The target is a zinc finger DksA/TraR C4-type domain-containing protein from the Bacteroidota/Chlorobiota group.

Target sequence: MTSKEKAQLISILNSKIVSVKVDIEELQELIKPIPLDASIGRISRMDAINNRTINESSLREKKKILQRLEKALERSGDKDFGNCQKCGNEIPFGRLEYMPHVTRCVDCVG

Starting binder sequence: SPAEIAAAEATLRRMGPKMERLFEPAFPGGDGDEEDDEEDESPAARRRRELRRQAIEYLREFDAVARRLERLKAQ

This is the structural model for those sequences.
Amino acid sequence: MTSKEKAQLISILNSKIVSVKVDIEELQELIKPIPLDASIGRISRMDAINNRTINESSLREKKKILQRLEKALERSGDKDFGNCQKCGNEIPFGRLEYMPHVTRCVDCVG
Amino acid sequence: SPAEIAAAEATLRRMGPKMERLFEPAFPGGDGDEEDDEEDESPAARRRRELRRQAIEYLREFDAVARRLERLKAQ
Repeated sequence: MTSKEKAQLISILNSKIVSVKVDIEELQELIKPIPLDASIGRISRMDAINNRTINESSLREKKKILQRLEKALERSGDKDFGNCQKCGNEIPFGRLEYMPHVTRCVDCVG
Repeated sequence: SPAEIAAAEATLRRMGPKMERLFEPAFPGGDGDEEDDEEDESPAARRRRELRRQAIEYLREFDAVARRLERLKAQ
């Protein structure tokens, strides 16, 4: 991996980290406690509970993605950055450009 | 050639957003996640295994284009 390619991936990682942090903040606002005025009707309250549950699941997923992005940024200083953690083969730069947090090549995924 | 490079780059731009959308639900624990068990026959587990198969197939196609682009740029 060239120095230019590494610099590009670090920029992408930082941008994705900022974006995911914003998503997390928005989701945290959506899962705040249901206000008492939402209890006027059972259907209205049930809709609010269902939306909160969906948002809680999304929040968990975004936090996992953030953790992987931050780990990838830490690894960007390593000599083997961009190599499959299972087999050691290079992951194509084009894949890392879109998914810089991945750690396995296509043959080792799963 | 520059035209072949541009075509491969365009293909990756077209495929990239879909790959991202397929990968996240297929691998919720990450690309090394071993949580799904082949013995689990629940509808949710079968759905995750199907999504994984679809995501891996698409990922192979994506990586093939990405490797071709690397070869073209190395010329």

All structures here are computer models, and every binding outcome is predicted from them rather than measured.

Q: In the first round, does p.Ile56Ser/p.Leu59Asp/p.Phe62Asp make the binder bind the target better?

A: No, predicted binding is far worse, and the starting design stays. On the binder's second helix, Leu59 rests against target Arg95 and Val106, Phe62 against target Gly94, Arg95 and Tyr98, and Ile56 grazes the target. With all three polar, the model cannot place the binder reliably. This surface probably needs hydrophobic cover, despite its arginine.

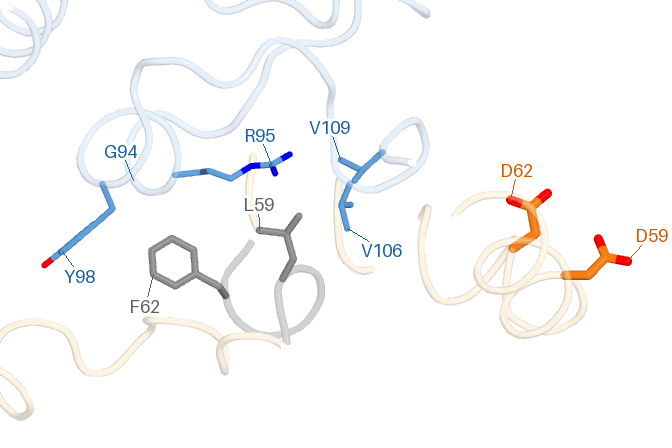
Mutations p.Phe62Asp/p.Leu59Asp, laid onto the earlier pose near target Arg95, Tyr98 and Val106, with old side chains gray, new ones orange and target residues blue. Each close-up shows one of several predicted models, with close polar atoms joined by dashes; the text goes by what most predictions agree on, which may be fewer bonds.

Q: Does p.Glu20Leu/p.Arg60Thr leave the binder's affinity intact?

A: Predicted affinity actually increases, making this the best design so far. On the first helix, Glu20 only skims the target, whereas Leu20 settles against target Tyr98 and Met99, plausibly a better match for those greasy side chains. Thr60 keeps little of the arginine's contact with target Val106. Elsewhere, binder Met19 reaches target Tyr98, and binder Asp33 pairs with target Arg68.

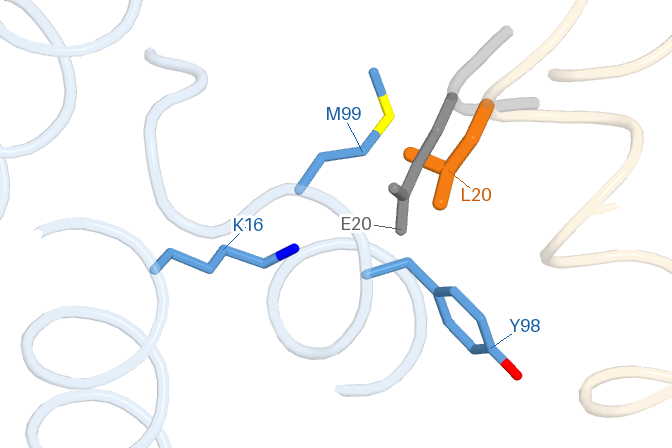
Mutation p.Glu20Leu beside target Lys16, Tyr98 and Met99.

Q: What is the binding outcome of p.Phe23Ser/p.Gly32Met?

A: A predicted improvement, and both mutations carry forward. Ser23, in the first helix, gives up the phenylalanine's contact with target Val102 but still touches Met99, and its backbone hydrogen-bonds to target Arg68. In the loop, Met32 trades glycine's backbone bond to target Gly110 for packing against Val109. The pose also shifts, bringing binder Pro25 onto target Glu61, Lys64 and Ile65, so the gain may reflect the whole rearrangement.

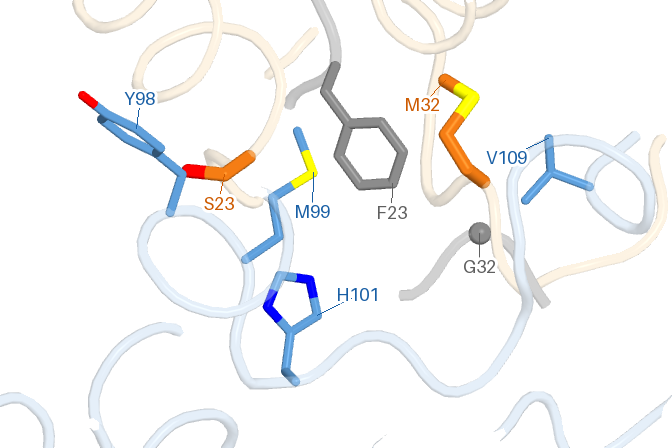
Mutations p.Phe23Ser/p.Gly32Met near target Tyr98, Met99, His101 and Val109, with the old binder laid onto the new pose.

Q: Does p.Leu20Tyr/p.Ala66Gly tighten binding?

A: No, the variant is predicted to bind worse and is set aside. The bulkier Tyr20 only brushes target Tyr98, where leucine sat snugly. On the second helix, Gly66 lacks the methyl group that alanine laid against target Pro92, and glycine also tends to loosen helices. Either loss could matter.

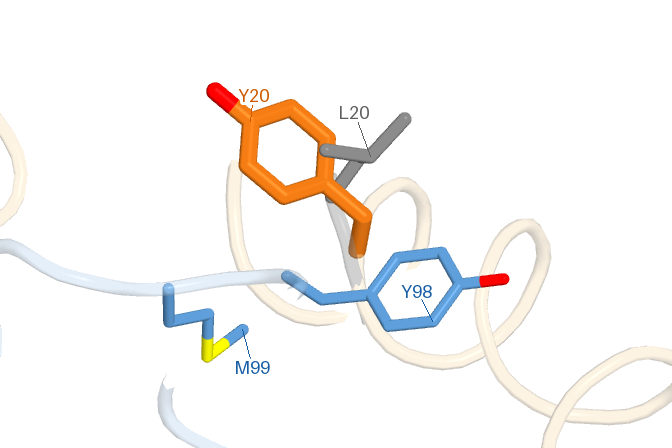
Mutation p.Leu20Tyr beside target Tyr98 and Met99.

Q: Does affinity survive p.Ile56Val/p.Phe62Asn?

A: No, predicted affinity drops sharply, and neither mutation is kept. Ile56 loses its hold on target Val109, Asn62 cannot replace the ring lying across target Gly94, Arg95 and Tyr98, and the binder adopts a different pose. As in the first round, losing Phe62 is a likely cause, but position 56 changes both times too.

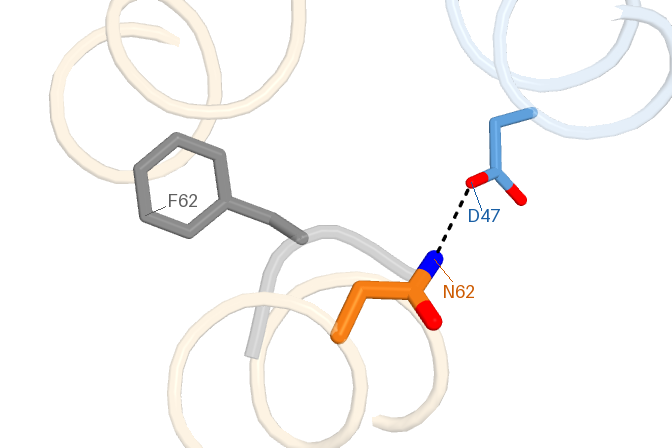
Mutation p.Phe62Asn with target Asp47, the old binder laid onto the new pose.

Q: What does p.Leu20Glu/p.Leu59Met/p.Thr60Arg do to binding?

A: No meaningful shift is predicted, so the best design so far stands. Glu20 still touches target Tyr98 and adds a salt bridge to target Lys16. Met59 keeps leucine's contact with target Met99 but loses Arg95. Arg60 lies against target Val106 and pairs with Asp107. Gains and losses may cancel, and leucine at 20 appears dispensable in this combination.

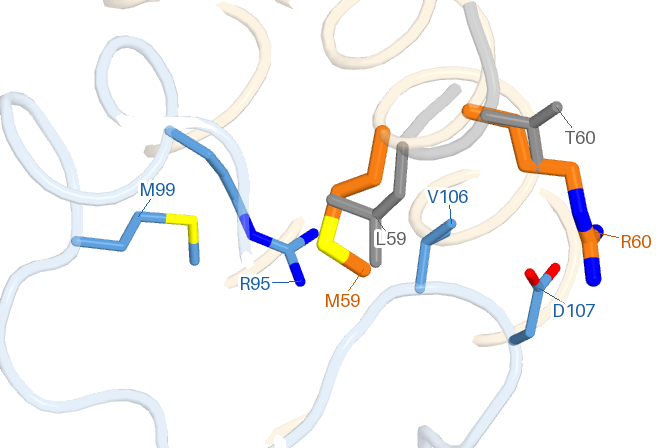
Mutations p.Leu59Met/p.Thr60Arg near target Arg95, Met99, Val106 and Asp107.

Q: Does the binder hold on better with p.Gly16Met/p.Asp31Glu?

A: No, modelled binding is far weaker, with no dependable pose, and the variant is dropped. Gly16, in the first helix, lies just within reach of target Tyr98, where methionine may lack room. In the loop, Asp31 forms a salt bridge with target Arg68; glutamate keeps the charge but extends its reach. Which change does the damage is unresolved.

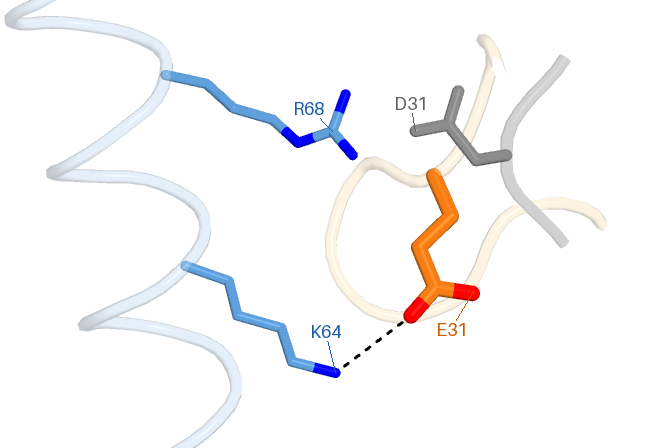
Mutation p.Asp31Glu near target Lys64 and Arg68.

Q: Is affinity preserved by p.Gly16Asp/p.Ile56Phe?

A: No, predicted affinity falls steeply, again without a trustworthy pose, and both mutations are discarded. Aspartate adds a charged side chain near target Tyr98, while phenylalanine puts a rigid ring where Ile56 meets target Val109. Both replacements of Gly16 accompany large losses, suggesting a tight space, though neither is tested alone.

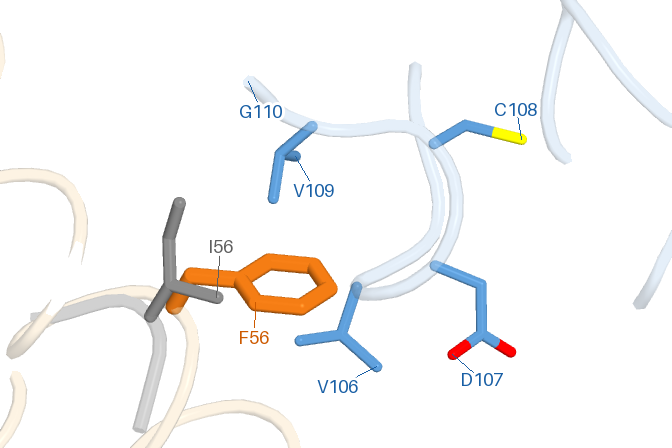
Mutation p.Ile56Phe, laid onto the earlier pose beside target residues Val106 through Gly110.

Q: How does binding respond to p.Glu24Asp/p.Arg52Gln/p.Ala66Asp?

A: With a large predicted reduction, so nothing carries forward. Asp24 escapes the like-charge encounter between Glu24 and target Glu61, and Gln52 loses arginine's light touch on target Gly110. Asp66 stays against target Pro92 and even gains a hydrogen bond to the Gly94 backbone. However, binder Ser23 and Pro25 lose their contacts with target Arg68. Those losses, or the cost of partly burying a charge at 66, may outweigh the new bond.

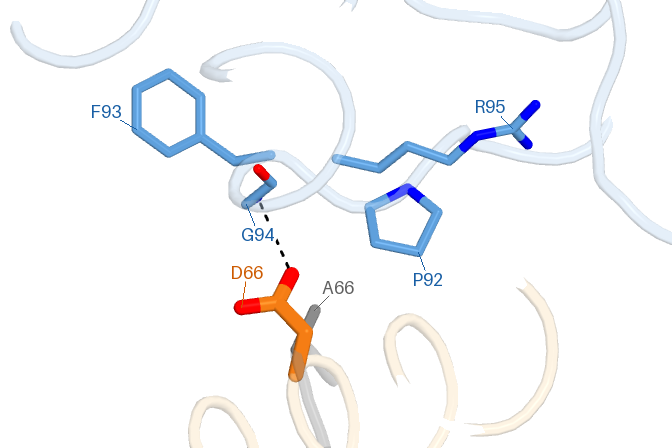
Mutation p.Ala66Asp beside target Pro92, Phe93, Gly94 and Arg95.

Q: Does p.Ala8Leu/p.Glu34Arg/p.Thr60Arg strengthen binding?

A: Yes, predicted binding goes up, and this becomes the best design so far. Position 8 has no lasting target contact before or after, and Arg34 in the loop only grazes target Gly110. Arg60 lays its long stem on target Val106 and forms a salt bridge with Asp107, while binder Leu20 and Phe27 regain target Met99 and Val109, respectively. Arg60 looks useful, yet its removal accompanied a gain in round two and its return a neutral result in round six, so its value may depend on context.

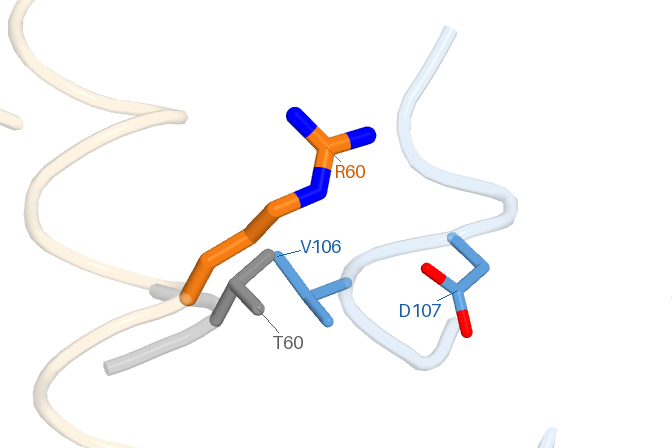
Mutation p.Thr60Arg beside target Val106 and Asp107.

Q: Does p.Asp33Val/p.Glu70Leu leave affinity intact?

A: No, computed affinity drops a long way, and the variant is set aside. In the loop, Asp33 hydrogen-bonds to target Thr103 and Arg104 and forms a salt bridge with the latter; valine retains only packing against Arg104. On the second helix, Leu70 removes a possible repulsion with target Glu90, but also loses Pro92 and a hydrogen bond to the Phe93 backbone. Both sites probably benefit from polar partners.

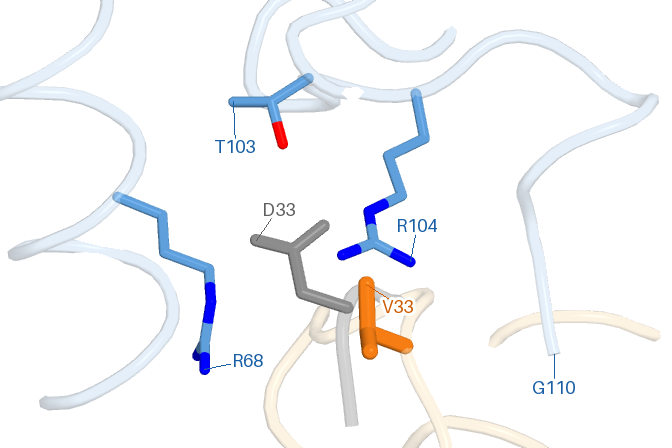
Mutation p.Asp33Val near target Arg68, Thr103, Arg104 and Gly110.

Q: What is the binding outcome of p.Leu20Glu/p.Met32Gly/p.Tyr58Met?

A: A large predicted reduction, and none of these is kept. Glu20 only skims target Tyr98 and Met99. Met32, which by now rests on target Met99 and Val102 and shares a backbone bond with Gly110, loses all of this as glycine. Position 58 makes no steady contact either way. Binder Gly29 and Asp31 also lose contacts with target Arg68, suggesting a loosened loop.

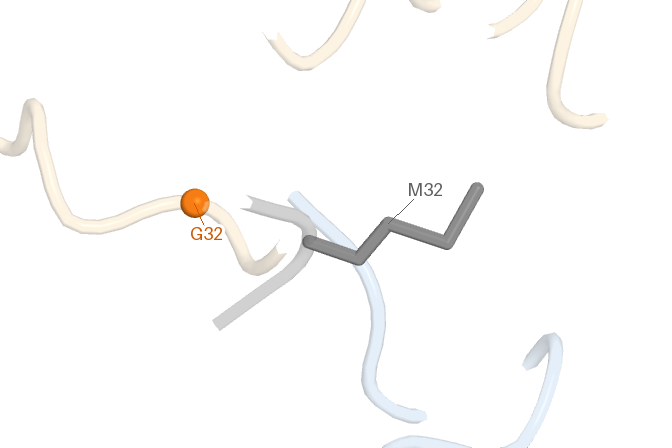
Mutation p.Met32Gly, with the old binder laid onto the new pose and no target residue close enough to draw.

Q: Does p.Met19Arg/p.Leu20Ile/p.Arg34Met improve binding?

A: No, predicted binding is much worse, so the best design so far remains. Met19, in the first helix, nestles against target Arg95, Tyr98 and Met99, whereas Arg19 finds no stable contact. Ile20 keeps target Met99 but loses Tyr98, and Met34 loses a faint contact with target Gly110. A positive charge is plausibly unwelcome on a greasy patch beside the target's own arginine.

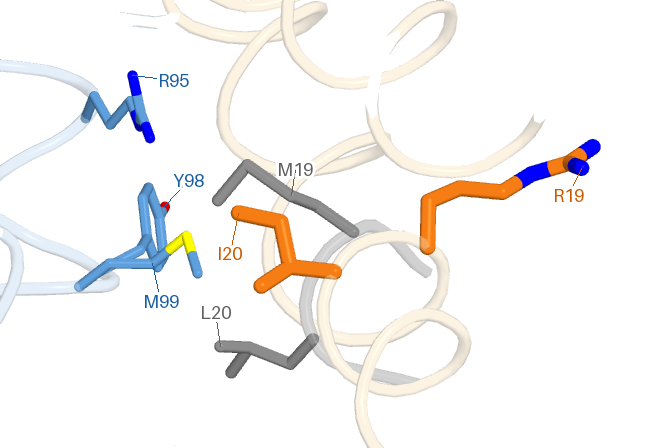
Mutations p.Met19Arg/p.Leu20Ile near target Arg95, Tyr98 and Met99.

Q: Does affinity hold up under p.Arg13Lys/p.Met32Gly?

A: No, predicted affinity drops, and the pair is discarded. Position 13, in the first helix, just brushes target Tyr98 with either side chain. Gly32 keeps the backbone bond to target Gly110 this time, but has no side chain to cover Met99 and Val102. That missing packing is the likelier cause, and fits rounds three and twelve.

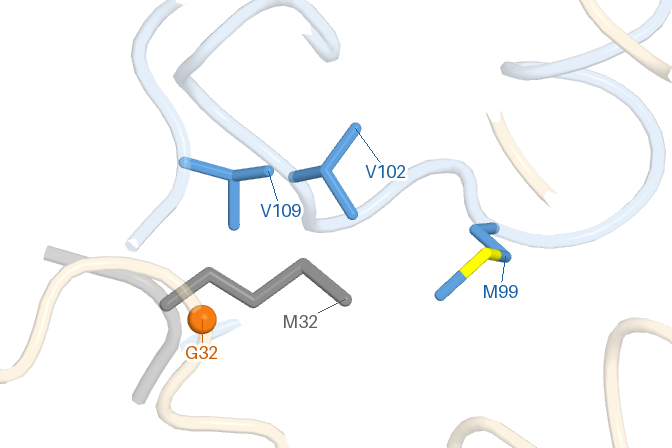
Mutation p.Met32Gly near target Met99, Val102 and Val109.

Q: What happens to binding with p.Asp31Asn/p.Arg34Lys?

A: No meaningful shift is predicted, and the mutations are not adopted. Asn31 still lies against target Arg68, with a hydrogen bond replacing the salt bridge. Lys34 grazes target Gly110 as arginine does. Position 31 may need a short polar side chain more than a charge.

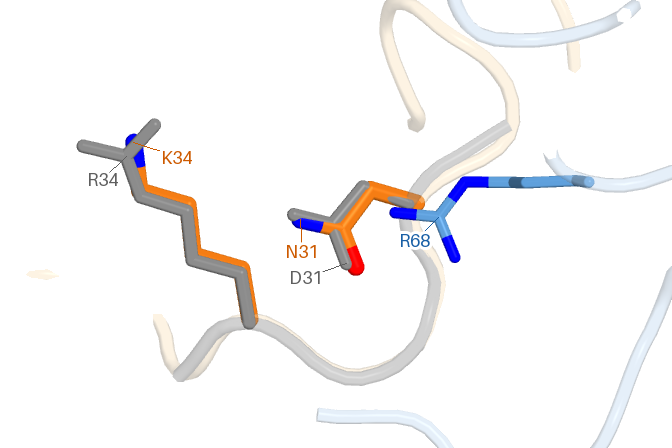
Mutations p.Asp31Asn/p.Arg34Lys with target Arg68.

Q: Does p.Ile56Met/p.Arg67Lys make the binder bind better?

A: No, predicted binding stays about the same, and the best design so far is retained. On the second helix, Met56 preserves the contact with target Val109, and Lys67 the one with target Pro92. Binder Leu59 gains target Val106, while binder Arg60 loses its salt bridge to target Asp107, hinting that this bridge is not essential.

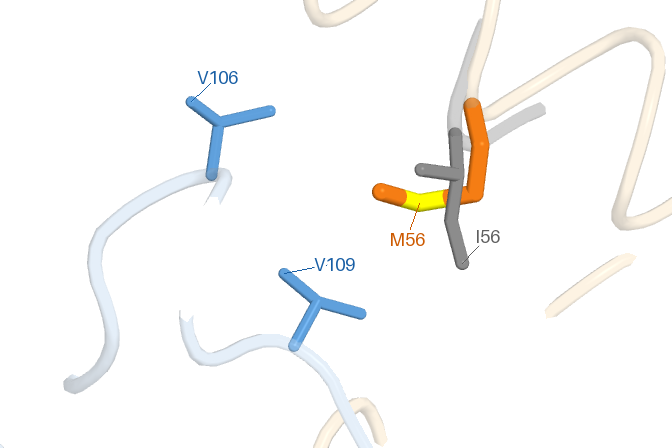
Mutation p.Ile56Met beside target Val106 and Val109.

The overall best design comes from round ten and is predicted to bind far better than the start. It carries p.Ala8Leu/p.Glu20Leu/p.Phe23Ser/p.Gly32Met/p.Glu34Arg, with position 60 back at its original arginine.

Final binder sequence: SPAEIAALEATLRRMGPKMLRLSEPAFPGGDMDREDDEEDESPAARRRRELRRQAIEYLREFDAVARRLERLKAQ

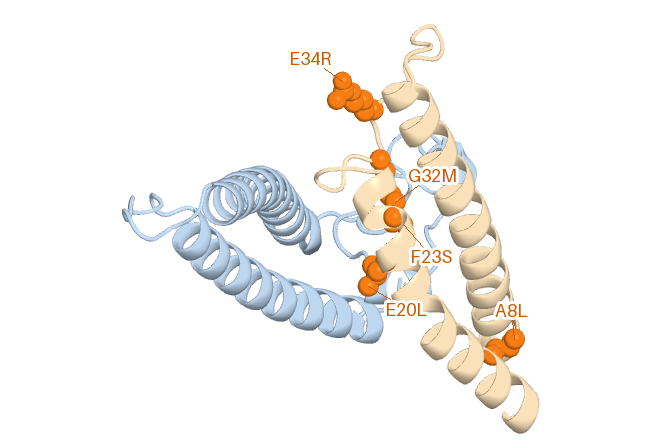
The whole final complex, with the target pale blue, the binder pale orange and side chains that differ from the start as orange spheres.

For this target, the predictions favor hydrophobic cover over its Arg95, Tyr98 and Met99, supplied by binder Met19, Leu20, Leu59 and Phe62. They also favor methionine at binder position 32 against target Met99 and Val102, isoleucine or methionine at 56 against target Val109, and alanine at 66 against target Pro92.

Around that core, the models favor polar partners: binder Asp31 or Asn31 for target Arg68, Asp33 for target Thr103 and Arg104, and Glu70 for the target's Phe93 backbone. Binder Arg60 suits target Val106 and Asp107. Binder Asp63 pairs with target Arg95, though it is never mutated.

The predictions disfavor charge at binder positions 19, 59 and 62, losing the ring at 62, adding a side chain at 16, glycine at 32, and greasy replacements at 33 and 70. Since every round changes several residues together, these single-position preferences remain inferences.